Mutating a nanobody against a Bacillales DUF1722 protein

The surface this nanobody covers is mostly helical, a mixture of charged and aromatic side chains with short stretches of loop alongside. It belongs to a DUF1722 domain-containing protein from Bacillales.

Here is the target: MDQKKTEILWREEKYNVMFHSQNYYNKIRQTMKNKAAYEEISALIEQALNLTPTEGSMRNACQHMWGYFKKVATEEEKKQYEQLIQTSSFSELLTFLRQLAEKYGVTYLLESRVLER

And here is the starting nanobody: DVQLVESGGGLVQPGGSLRLSCAASGFTFSDSAMGWFRQAPGKEREFIGAIDEDTSLGFYAISEKGRFTISRDNSKNTLYLQMNSLRPEDTAVYYCAKAERIGGVSPKGADYWGQGTLVTVSS

Predicted structure:
Amino acid sequence: MDQKKTEILWREEKYNVMFHSQNYYNKIRQTMKNKAAYEEISALIEQALNLTPTEGSMRNACQHMWGYFKKVATEEEKKQYEQLIQTSSFSELLTFLRQLAEKYGVTYLLESRVLER
Amino acid sequence: DVQLVESGGGLVQPGGSLRLSCAASGFTFSDSAMGWFRQAPGKEREFIGAIDEDTSLGFYAISEKGRFTISRDNSKNTLYLQMNSLRPEDTAVYYCAKAERIGGVSPKGADYWGQGTLVTVSS
């Protein structure tokens, strides 16, 4: 029961953590492999989310989420993504990724906290 | 060289159950999101569901919720699809799918596919 609750928490927060810190993303993934308790995972997530995101961490998270669409996006959508990522317009890019998740029915991303804002 | 080999298909009567397996090789299985699709004769390929690399939790096309369960066994490099309460309209070729490390398996596609296993639901 606690492991399932912990996995749901991680599914919801993983791109939010990645958006804030690749180092915390990697650490939490490893900690999850060790079957850590919910409280430990929750605390690590909280620590990650208290960090100020860098341009690098924001870009990395957005690139990972874009991967859900790269095979299905229209040419216009690909151009929009490239413009937003190239200009580092990450707030707009998160909004765009949410719209794509709605359009293409990617429920995994619709449940991700980073896109709920 | 990514290889995905589906098995477990066959003829089953309506109301029956079937468990499909997908043996994976050529990549680090535990780091990859995996999914299942199907294609009925004369129809487009349809998303069934997927499971991410970090958890044992699946997410599913809304229409398939409740009858099908996706699971994985990282120690055997194997993805599973448990299908219950089968109906004739479930007759299709079932495909195992894998995403690249960046991105995931989405309702609209994946990066790598198996050759498929045929499931026929008929009296």
């Amino acid at each position: 029961m606690d492991q399932k609750k912990t996995e749901i928490l991680w599914r919801e927060e993983k791109y939010n953590v990645m958006f804030h810190s690749q180092n915390y993303y990697n650490k939490i993934r490893q900690t999850m492999k060790n079957k850590a308790a919910y409280e430990e995972i929750s605390a690590l997530i909280e620590q990650a989310l208290n960090l100020t995101p860098t341009e690098g961490s924001m870009r990395n998270a957005c690139q990972h989420m874009w991967g859900y669409f790269k095979k299905v996006a229209t040419e216009e959508e690909k151009k929009q993504y490239e413009q937003l990522i190239q200009t580092s317009s990450f707030s707009e890019l998160l909004t765009f990724l949410r719209q794509l998740a709605e359009k293409y029915g990617v429920t995994y991303l619709l449940e991700s906290r980073v896109l709920e804002r | 060289d990514v290889q995905l080999v589906e098995s477990g298909g066959g003829l089953v009567q309506p109301g029956g159950s079937l468990r499909l397996s997908c043996a994976a090789s050529g990549f680090t299985f535990s780091d990859s999101a995996m999914g299942w699709f199907r294609q009925a004769p004369g129809k487009e390929r349809e998303f069934i569901g997927a499971i991410d690399e970090d958890t044992s939790l699946g997410f599913y096309a809304i229409s398939e919720k409740g009858r099908f369960t996706i699971s994985r066994d990282n120690s055997k490099n194997t993805l599973y699809l448990q299908m219950n309460s089968l109906r004739p309209e479930d007759t299709a070729v079932y495909y195992c799918a894998k995403a690249e490390r960046i991105g995931g398996v989405s309702p609209k596609g994946a990066d790598y596919w198996g050759q498929g296993t045929l499931v026929t639901v008929s009296s």

Residues are numbered sequentially along each chain, not by an antibody scheme. Every structure and binding change we discuss comes from a computed prediction, not a measurement. Each candidate is made from the current lead and compared with it, and mutations are always in the binder.

1. We begin with isoleucine 102 to alanine and glycine 109 to threonine, both in CDR3, a pair predicted to be neutral. Ile102 rests against the target's His64, whereas the new side chains only graze its Tyr68 and Lys71. A salt bridge and a hydrogen bond disappear elsewhere, with no evident net cost. We keep the starting design.

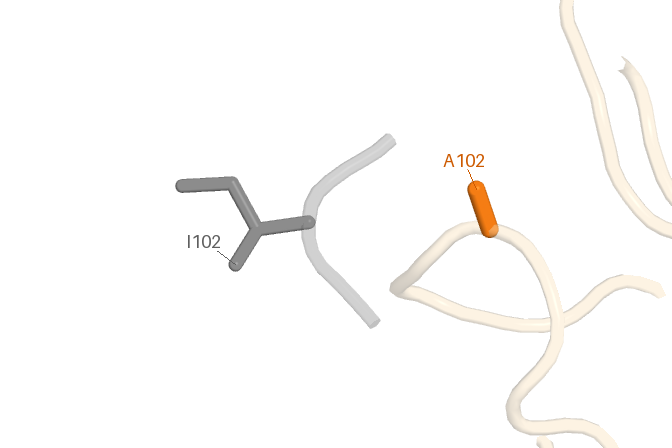
Isoleucine 102 to alanine, with the old side chain gray and the new one orange; target residues, blue in close-ups, are too distant to appear here. The close-ups each come from a single predicted structure, whose polar contacts are dashed; the text goes by what most predictions agree on, which may be fewer bonds.

2. Arginine 101 to asparagine, in CDR3, gives a predicted gain. The arginine sits near the target's Arg29, positive against positive, while the asparagine lies against the target's Tyr68. The pose shifts, bringing binder Tyr60 and Ile62 onto target Thr107, although binder Asp31 and Glu53 lose salt bridges. Relief of the repulsion in the starting pose is a plausible cause. This becomes the current lead.

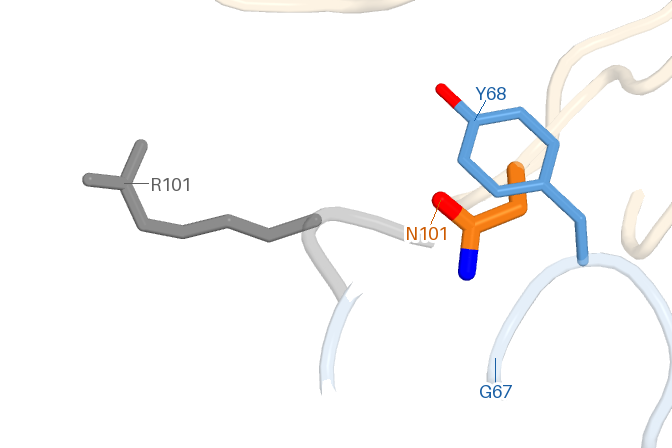
Arginine 101 to asparagine, beside target Gly67 and Tyr68.

3. With phenylalanine 59 to glutamine in CDR2 and glycine 103 to serine in CDR3, predicted affinity is lower. Gln59 still meets the target's Tyr108, and Ser103 makes fuller contact with its Tyr68, but binder Ile62 and Val105 lose packing. An amide may be a poor substitute for an aromatic ring, though either mutation could be responsible.

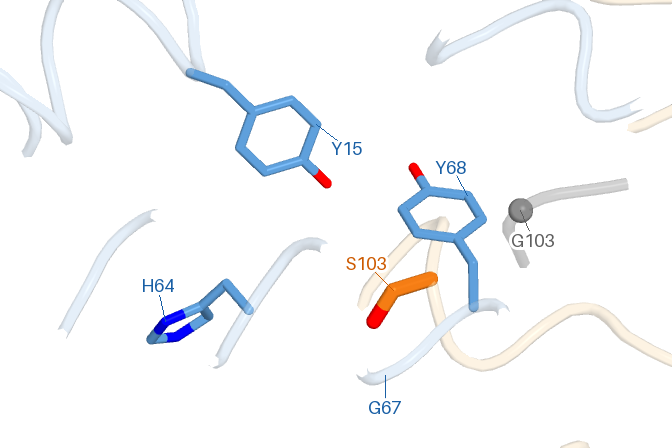
Glycine 103 to serine, with target Tyr15, His64, Gly67 and Tyr68.

4. Valine 105 to arginine, in CDR3, is predicted to be neutral. Valine packs against the target's Tyr104 and Val106; arginine instead hydrogen-bonds to the target backbone at Lys103 and pairs backbone to backbone with Tyr104. This looks like an even trade of packing for polar contacts, and the current lead stays.

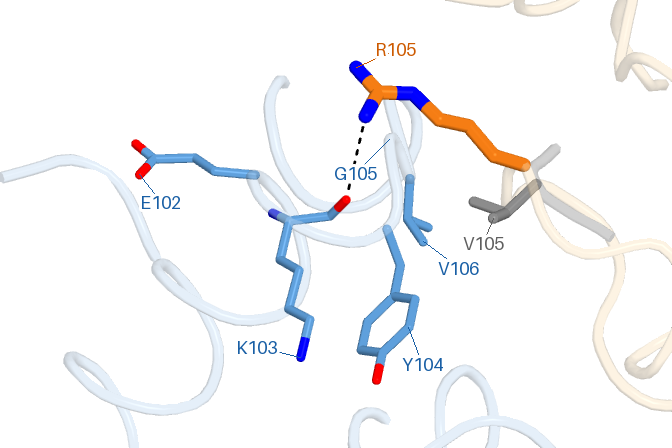
Valine 105 to arginine, along the target from Glu102 to Val106.

5. Next come aspartate 54 to phenylalanine in CDR2 and asparagine 101 to leucine, and the predicted loss is large. Asp54 forms salt bridges with the target's Lys14 and Arg29, which phenylalanine cannot do, and Asn101 lies against its Tyr68. The candidate has no reliable placement on the target, so we cannot read new contacts or divide the blame.

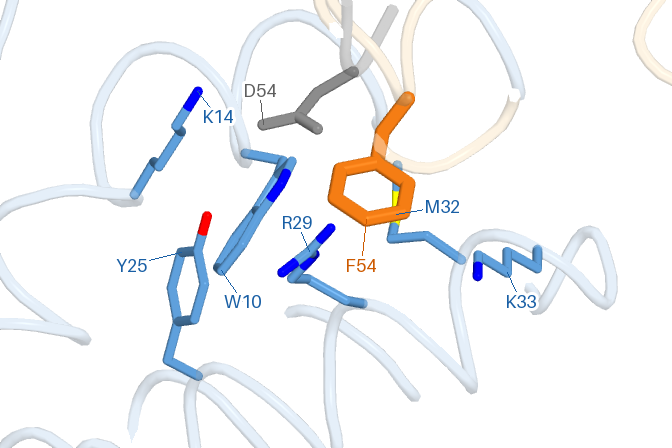
Aspartate 54 to phenylalanine, near target Trp10, Lys14, Tyr25 and Arg29.

6. Threonine 55 to serine in CDR2, with asparagine 101 to glycine, scores far below the current lead. The original side chains lean on the target's Glu7 and Tyr68, respectively. Trimming both may remove support and loosen the loops, but the resulting pose is too uncertain to tell.

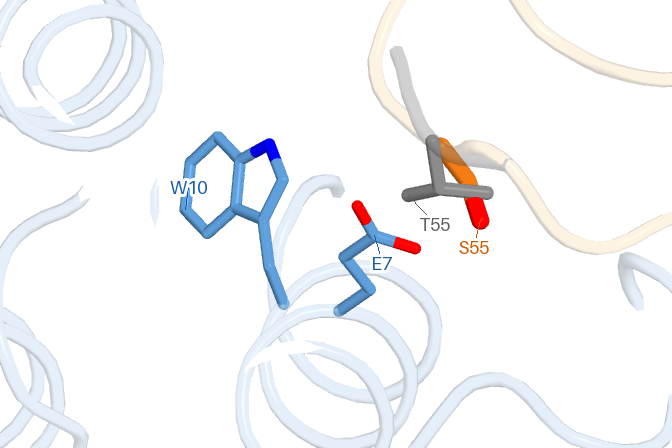
Threonine 55 to serine, beside target Glu7 and Trp10.

7. Threonine 55 to lysine plus glycine 103 to tyrosine is predicted to be strongly deleterious. Thr55 touches the target's Glu7, and Gly103 just brushes its Tyr68. Lysine might seem a natural partner for glutamate, yet no dependable pose emerges. Perhaps one or both larger side chains do not fit.

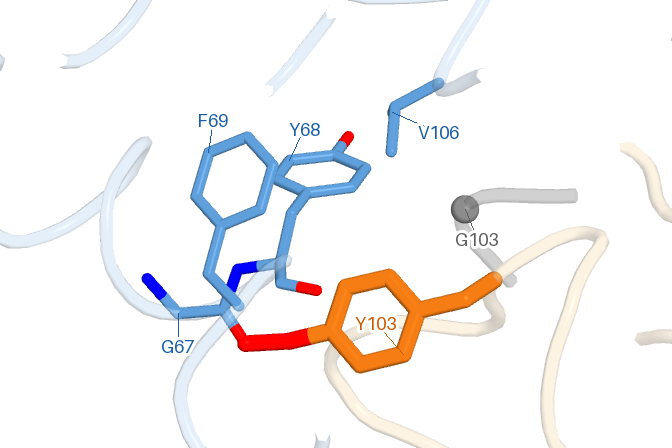
Glycine 103 to tyrosine, with target Gly67, Tyr68, Phe69 and Val106.

8. A candidate carrying aspartate 31 to tryptophan in CDR1 and serine 56 to arginine in CDR2 is predicted to bind more weakly. Where Asp31 hardly reaches the target, tryptophan covers its Arg29, Gln30 and Lys33. Arg56 replaces the serine's hydrogen bonds to target Glu7 with a salt bridge. But binder Leu57, Tyr60 and Val105 all lose contacts, so the local additions may come at the expense of the wider fit.

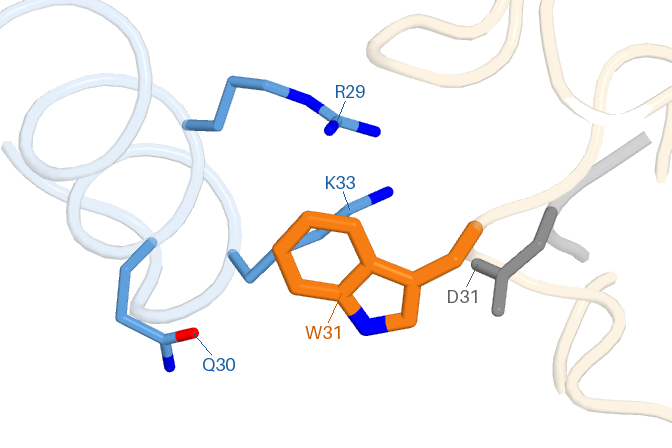
Aspartate 31 to tryptophan, beside target Arg29, Gln30 and Lys33.

9. Now take aspartate 54 to lysine alone: predicted affinity is far lower. The mutation puts a positive charge where an acid bridges the target's Lys14 and Arg29. We have no trustworthy pose, but lost salt bridges, perhaps compounded by repulsion, are the likely reason.

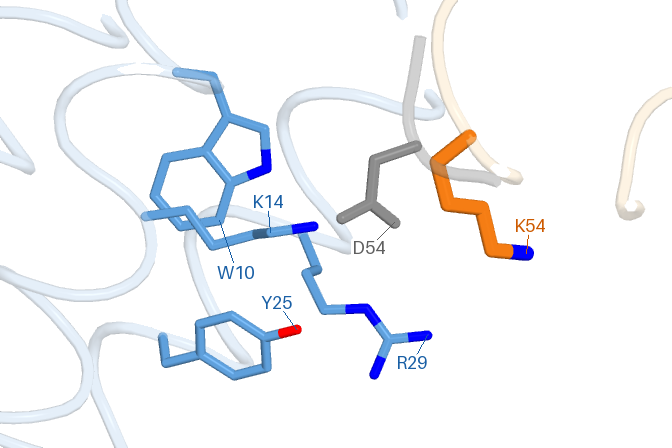
Aspartate 54 to lysine, with target Trp10, Lys14, Tyr25 and Arg29.

10. Aspartate 54 to serine brings a large predicted loss as well, and leaves the pose unresolved. Serine is small, polar and uncharged, so neither bulk nor repulsion is needed to do the damage. The target's Lys14 and Arg29 appear to need the carboxylate itself.

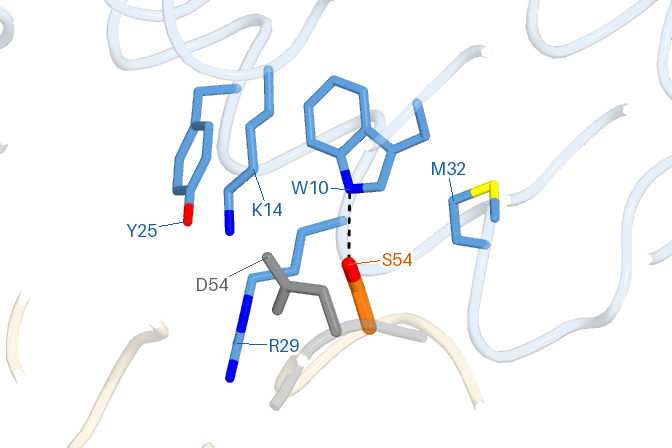
Aspartate 54 to serine, among target Trp10, Lys14, Tyr25, Arg29 and Met32.

11. With threonine 55 to arginine and glycine 103 to threonine, the nanobody is predicted to bind much more weakly. Compact residues beside the target's Glu7 and Tyr68 again give way to larger ones, and the binder cannot be placed with confidence. This echoes candidate 7, still without separating the two positions.

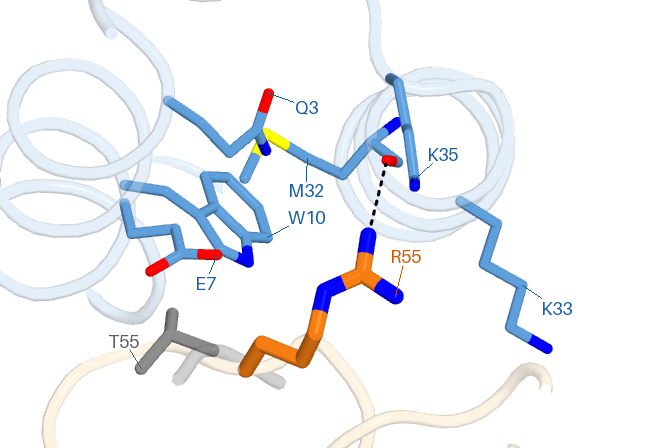
Threonine 55 to arginine, near target Glu7, Trp10, Met32 and Lys33.

12. Alanine 99 to glycine and valine 105 to arginine, both in CDR3, are together predicted to be beneficial. Arg105 exchanges the valine's packing for a backbone hydrogen bond with the target's Tyr104 and contact with its Gly105. Binder Glu53 regains its salt bridge to target Lys14, while Ser56 loses a hydrogen bond to target Glu7. Since the arginine alone is neutral in candidate 4, Gly99 seems to make the difference, by itself or in combination. Position 99 has no lasting contact before or after, so it may act through loop shape. Both mutations go forward.

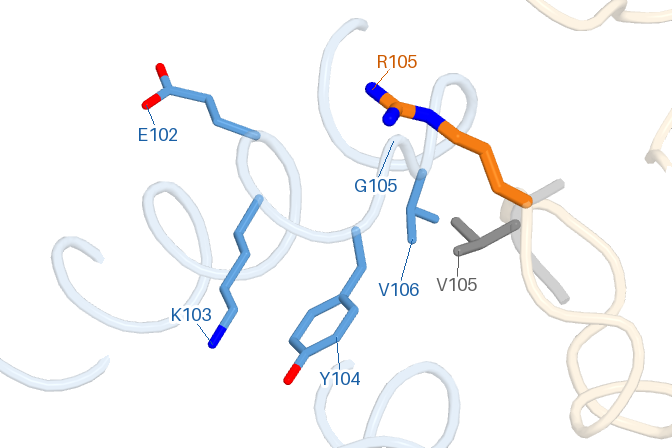
Valine 105 to arginine, with target Lys103, Tyr104, Gly105 and their neighbors.

13. Leucine 57 to asparagine in CDR2, paired with asparagine 101 to leucine, gives a large predicted loss. Leu57 lies along the target's Lys4, Glu7 and Ile8, and Asn101 against its Gly67 and Tyr68. A short polar residue at 57 may forfeit hydrophobic packing, but the pose is uncertain, and Leu101, also present in candidate 5, is equally suspect.

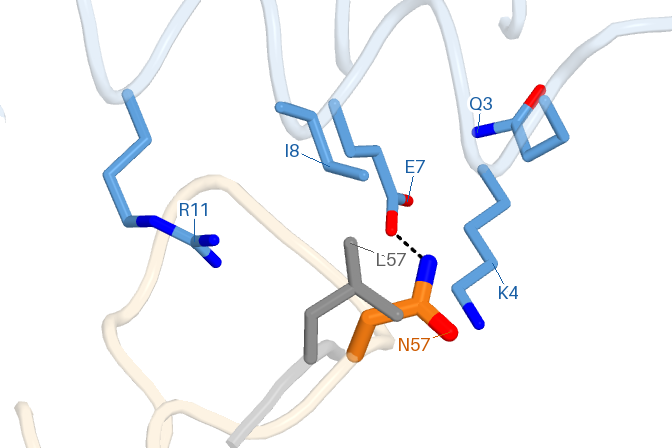
Leucine 57 to asparagine, near target Lys4, Glu7, Ile8 and Arg11.

14. Glycine 58 to tryptophan in CDR2, with arginine 105 to asparagine, scores far below the current lead. Gly58 and Arg105 hydrogen-bond through their backbones to the target's Arg11 and Tyr104, respectively, and no clear pose survives their replacement. Position 105 has already accepted two quite different residues, so crowding at 58 is the likelier cause, though unproven.

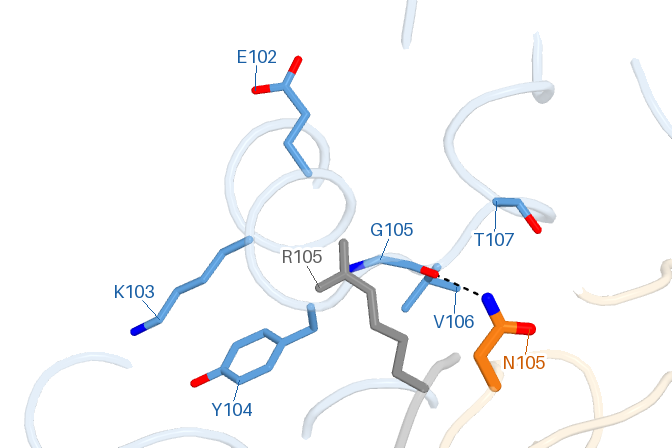
Arginine 105 to asparagine, along the target from Glu102 to Thr107.

15. Aspartate 54 to tyrosine is predicted to be strongly deleterious. In the current lead, the aspartate hydrogen-bonds to the target's Trp10 as well as bridging its Lys14 and Arg29. Tyrosine yields no convincing pose, suggesting that a ring and a hydroxyl cannot stand in for the negative charge.

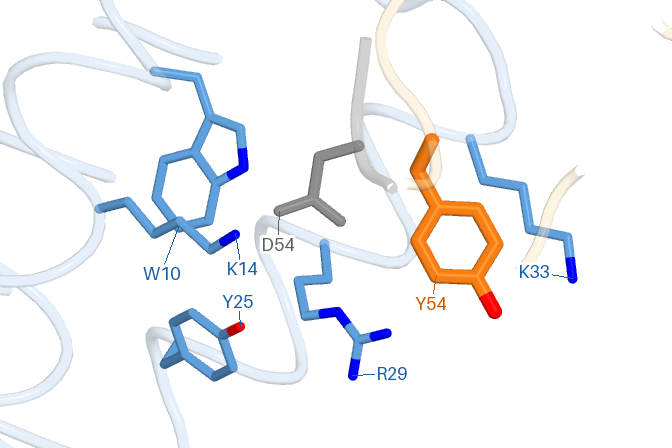
Aspartate 54 to tyrosine, among target Trp10, Lys14, Tyr25, Arg29 and Lys33.

16. For aspartate 52 to glycine, in CDR2, predicted affinity is much lower. Asp52 pairs with the target's Lys14, and both touches and hydrogen-bonds to its Tyr108. Glycine has no side chain for either job and may also slacken the loop, which could explain why the pose becomes unreliable.

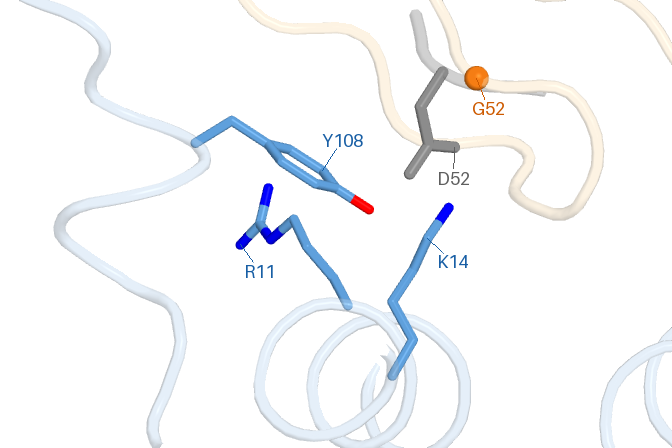
Aspartate 52 to glycine, with target Arg11, Lys14 and Tyr108.

17. With methionine 34 to valine, in CDR1, the candidate is predicted to bind more tightly. Neither residue keeps in contact with the target, and binder Asp52 actually loses its salt bridge to target Lys14. The contacts do not explain this result. Val34 joins the current lead.

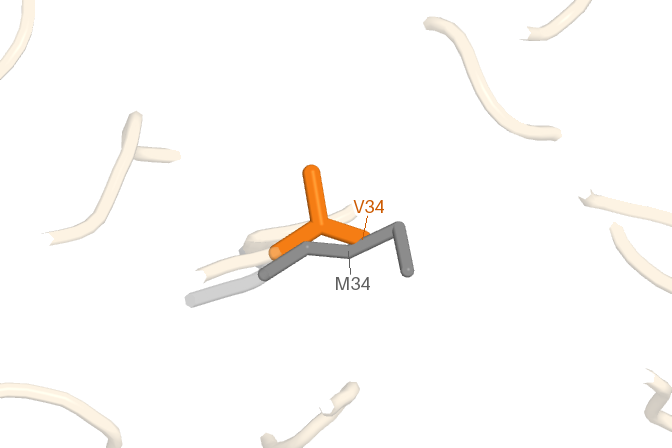
Methionine 34 to valine, with no target residue near enough to show.

18. Leucine 57 to proline and glycine 58 to arginine produce a large predicted loss. Leu57 spans the target helix from Lys4 to Arg11, and the Gly58 backbone bonds to that same Arg11. Proline could distort the loop, and the new arginine could repel the target's, but without a credible pose both remain guesses.

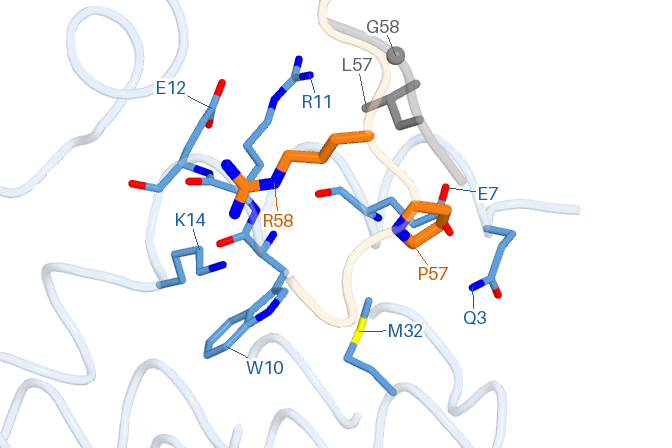
Leucine 57 to proline and glycine 58 to arginine, laid onto the earlier pose near target Glu7, Trp10, Arg11 and Lys14.

19. Leucine 57 to isoleucine, with asparagine 101 to arginine, scores above the current lead. Ile57 lets go of the target's Lys4 but keeps its Glu7, Ile8 and Arg11. Arg101 retains the asparagine's packing against target Gly67 and Tyr68 and adds a hydrogen bond to the backbone of target His64. Binder Asp52 also takes over from Glu53 in pairing with target Lys14. So the arginine removed in candidate 2 returns, apparently in a setting clear of the target's Arg29. We cannot credit either mutation alone, and both are kept.

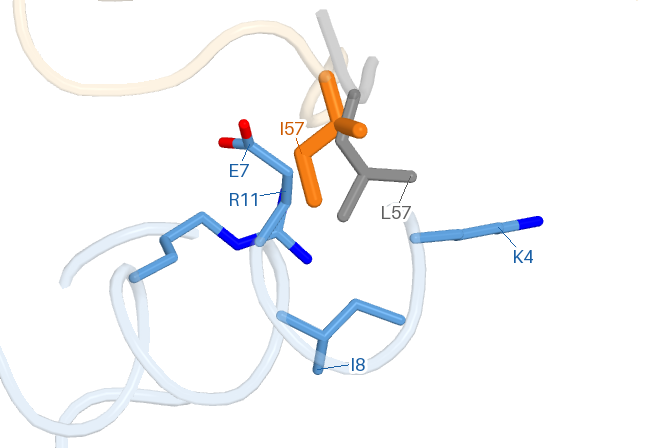
Leucine 57 to isoleucine, with target Lys4, Glu7, Ile8 and Arg11.

Candidate 19 is the best overall, with a confidently modelled interface and a large predicted gain over the start. It differs from the start at Val34, Ile57, Gly99 and Arg105.

Here is its sequence: DVQLVESGGGLVQPGGSLRLSCAASGFTFSDSAVGWFRQAPGKEREFIGAIDEDTSIGFYAISEKGRFTISRDNSKNTLYLQMNSLRPEDTAVYYCAKGERIGGRSPKGADYWGQGTLVTVSS

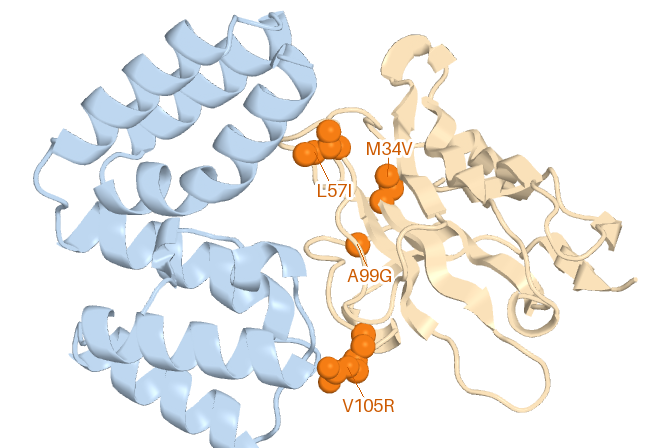
The final complex, with the target pale blue, the binder pale orange and the side chains that differ from the start as orange spheres.

So what does this target want from a binder? Above all, the predictions favor an acidic CDR2: aspartate at 54 between the target's Lys14 and Arg29, and aspartate at 52 against its Lys14 and Tyr108. Less firmly, because the evidence comes from paired mutations, they favor threonine at 55, serine at 56, a branched hydrophobic side chain at 57 and glycine at 58 along the target's first helix, with an aromatic ring at 59 against its Tyr108.

In CDR3, they favor glycine at 99, at least alongside Arg105, and accept asparagine or arginine at 101 when it can lie against the target's Tyr68. Valine at 34 in CDR1 helps without any steady contact. The predictions argue against giving up either aspartate and, more tentatively, against adding bulk at binder positions 55, 58 or 103, or pointing a positive charge at the target's Arg29.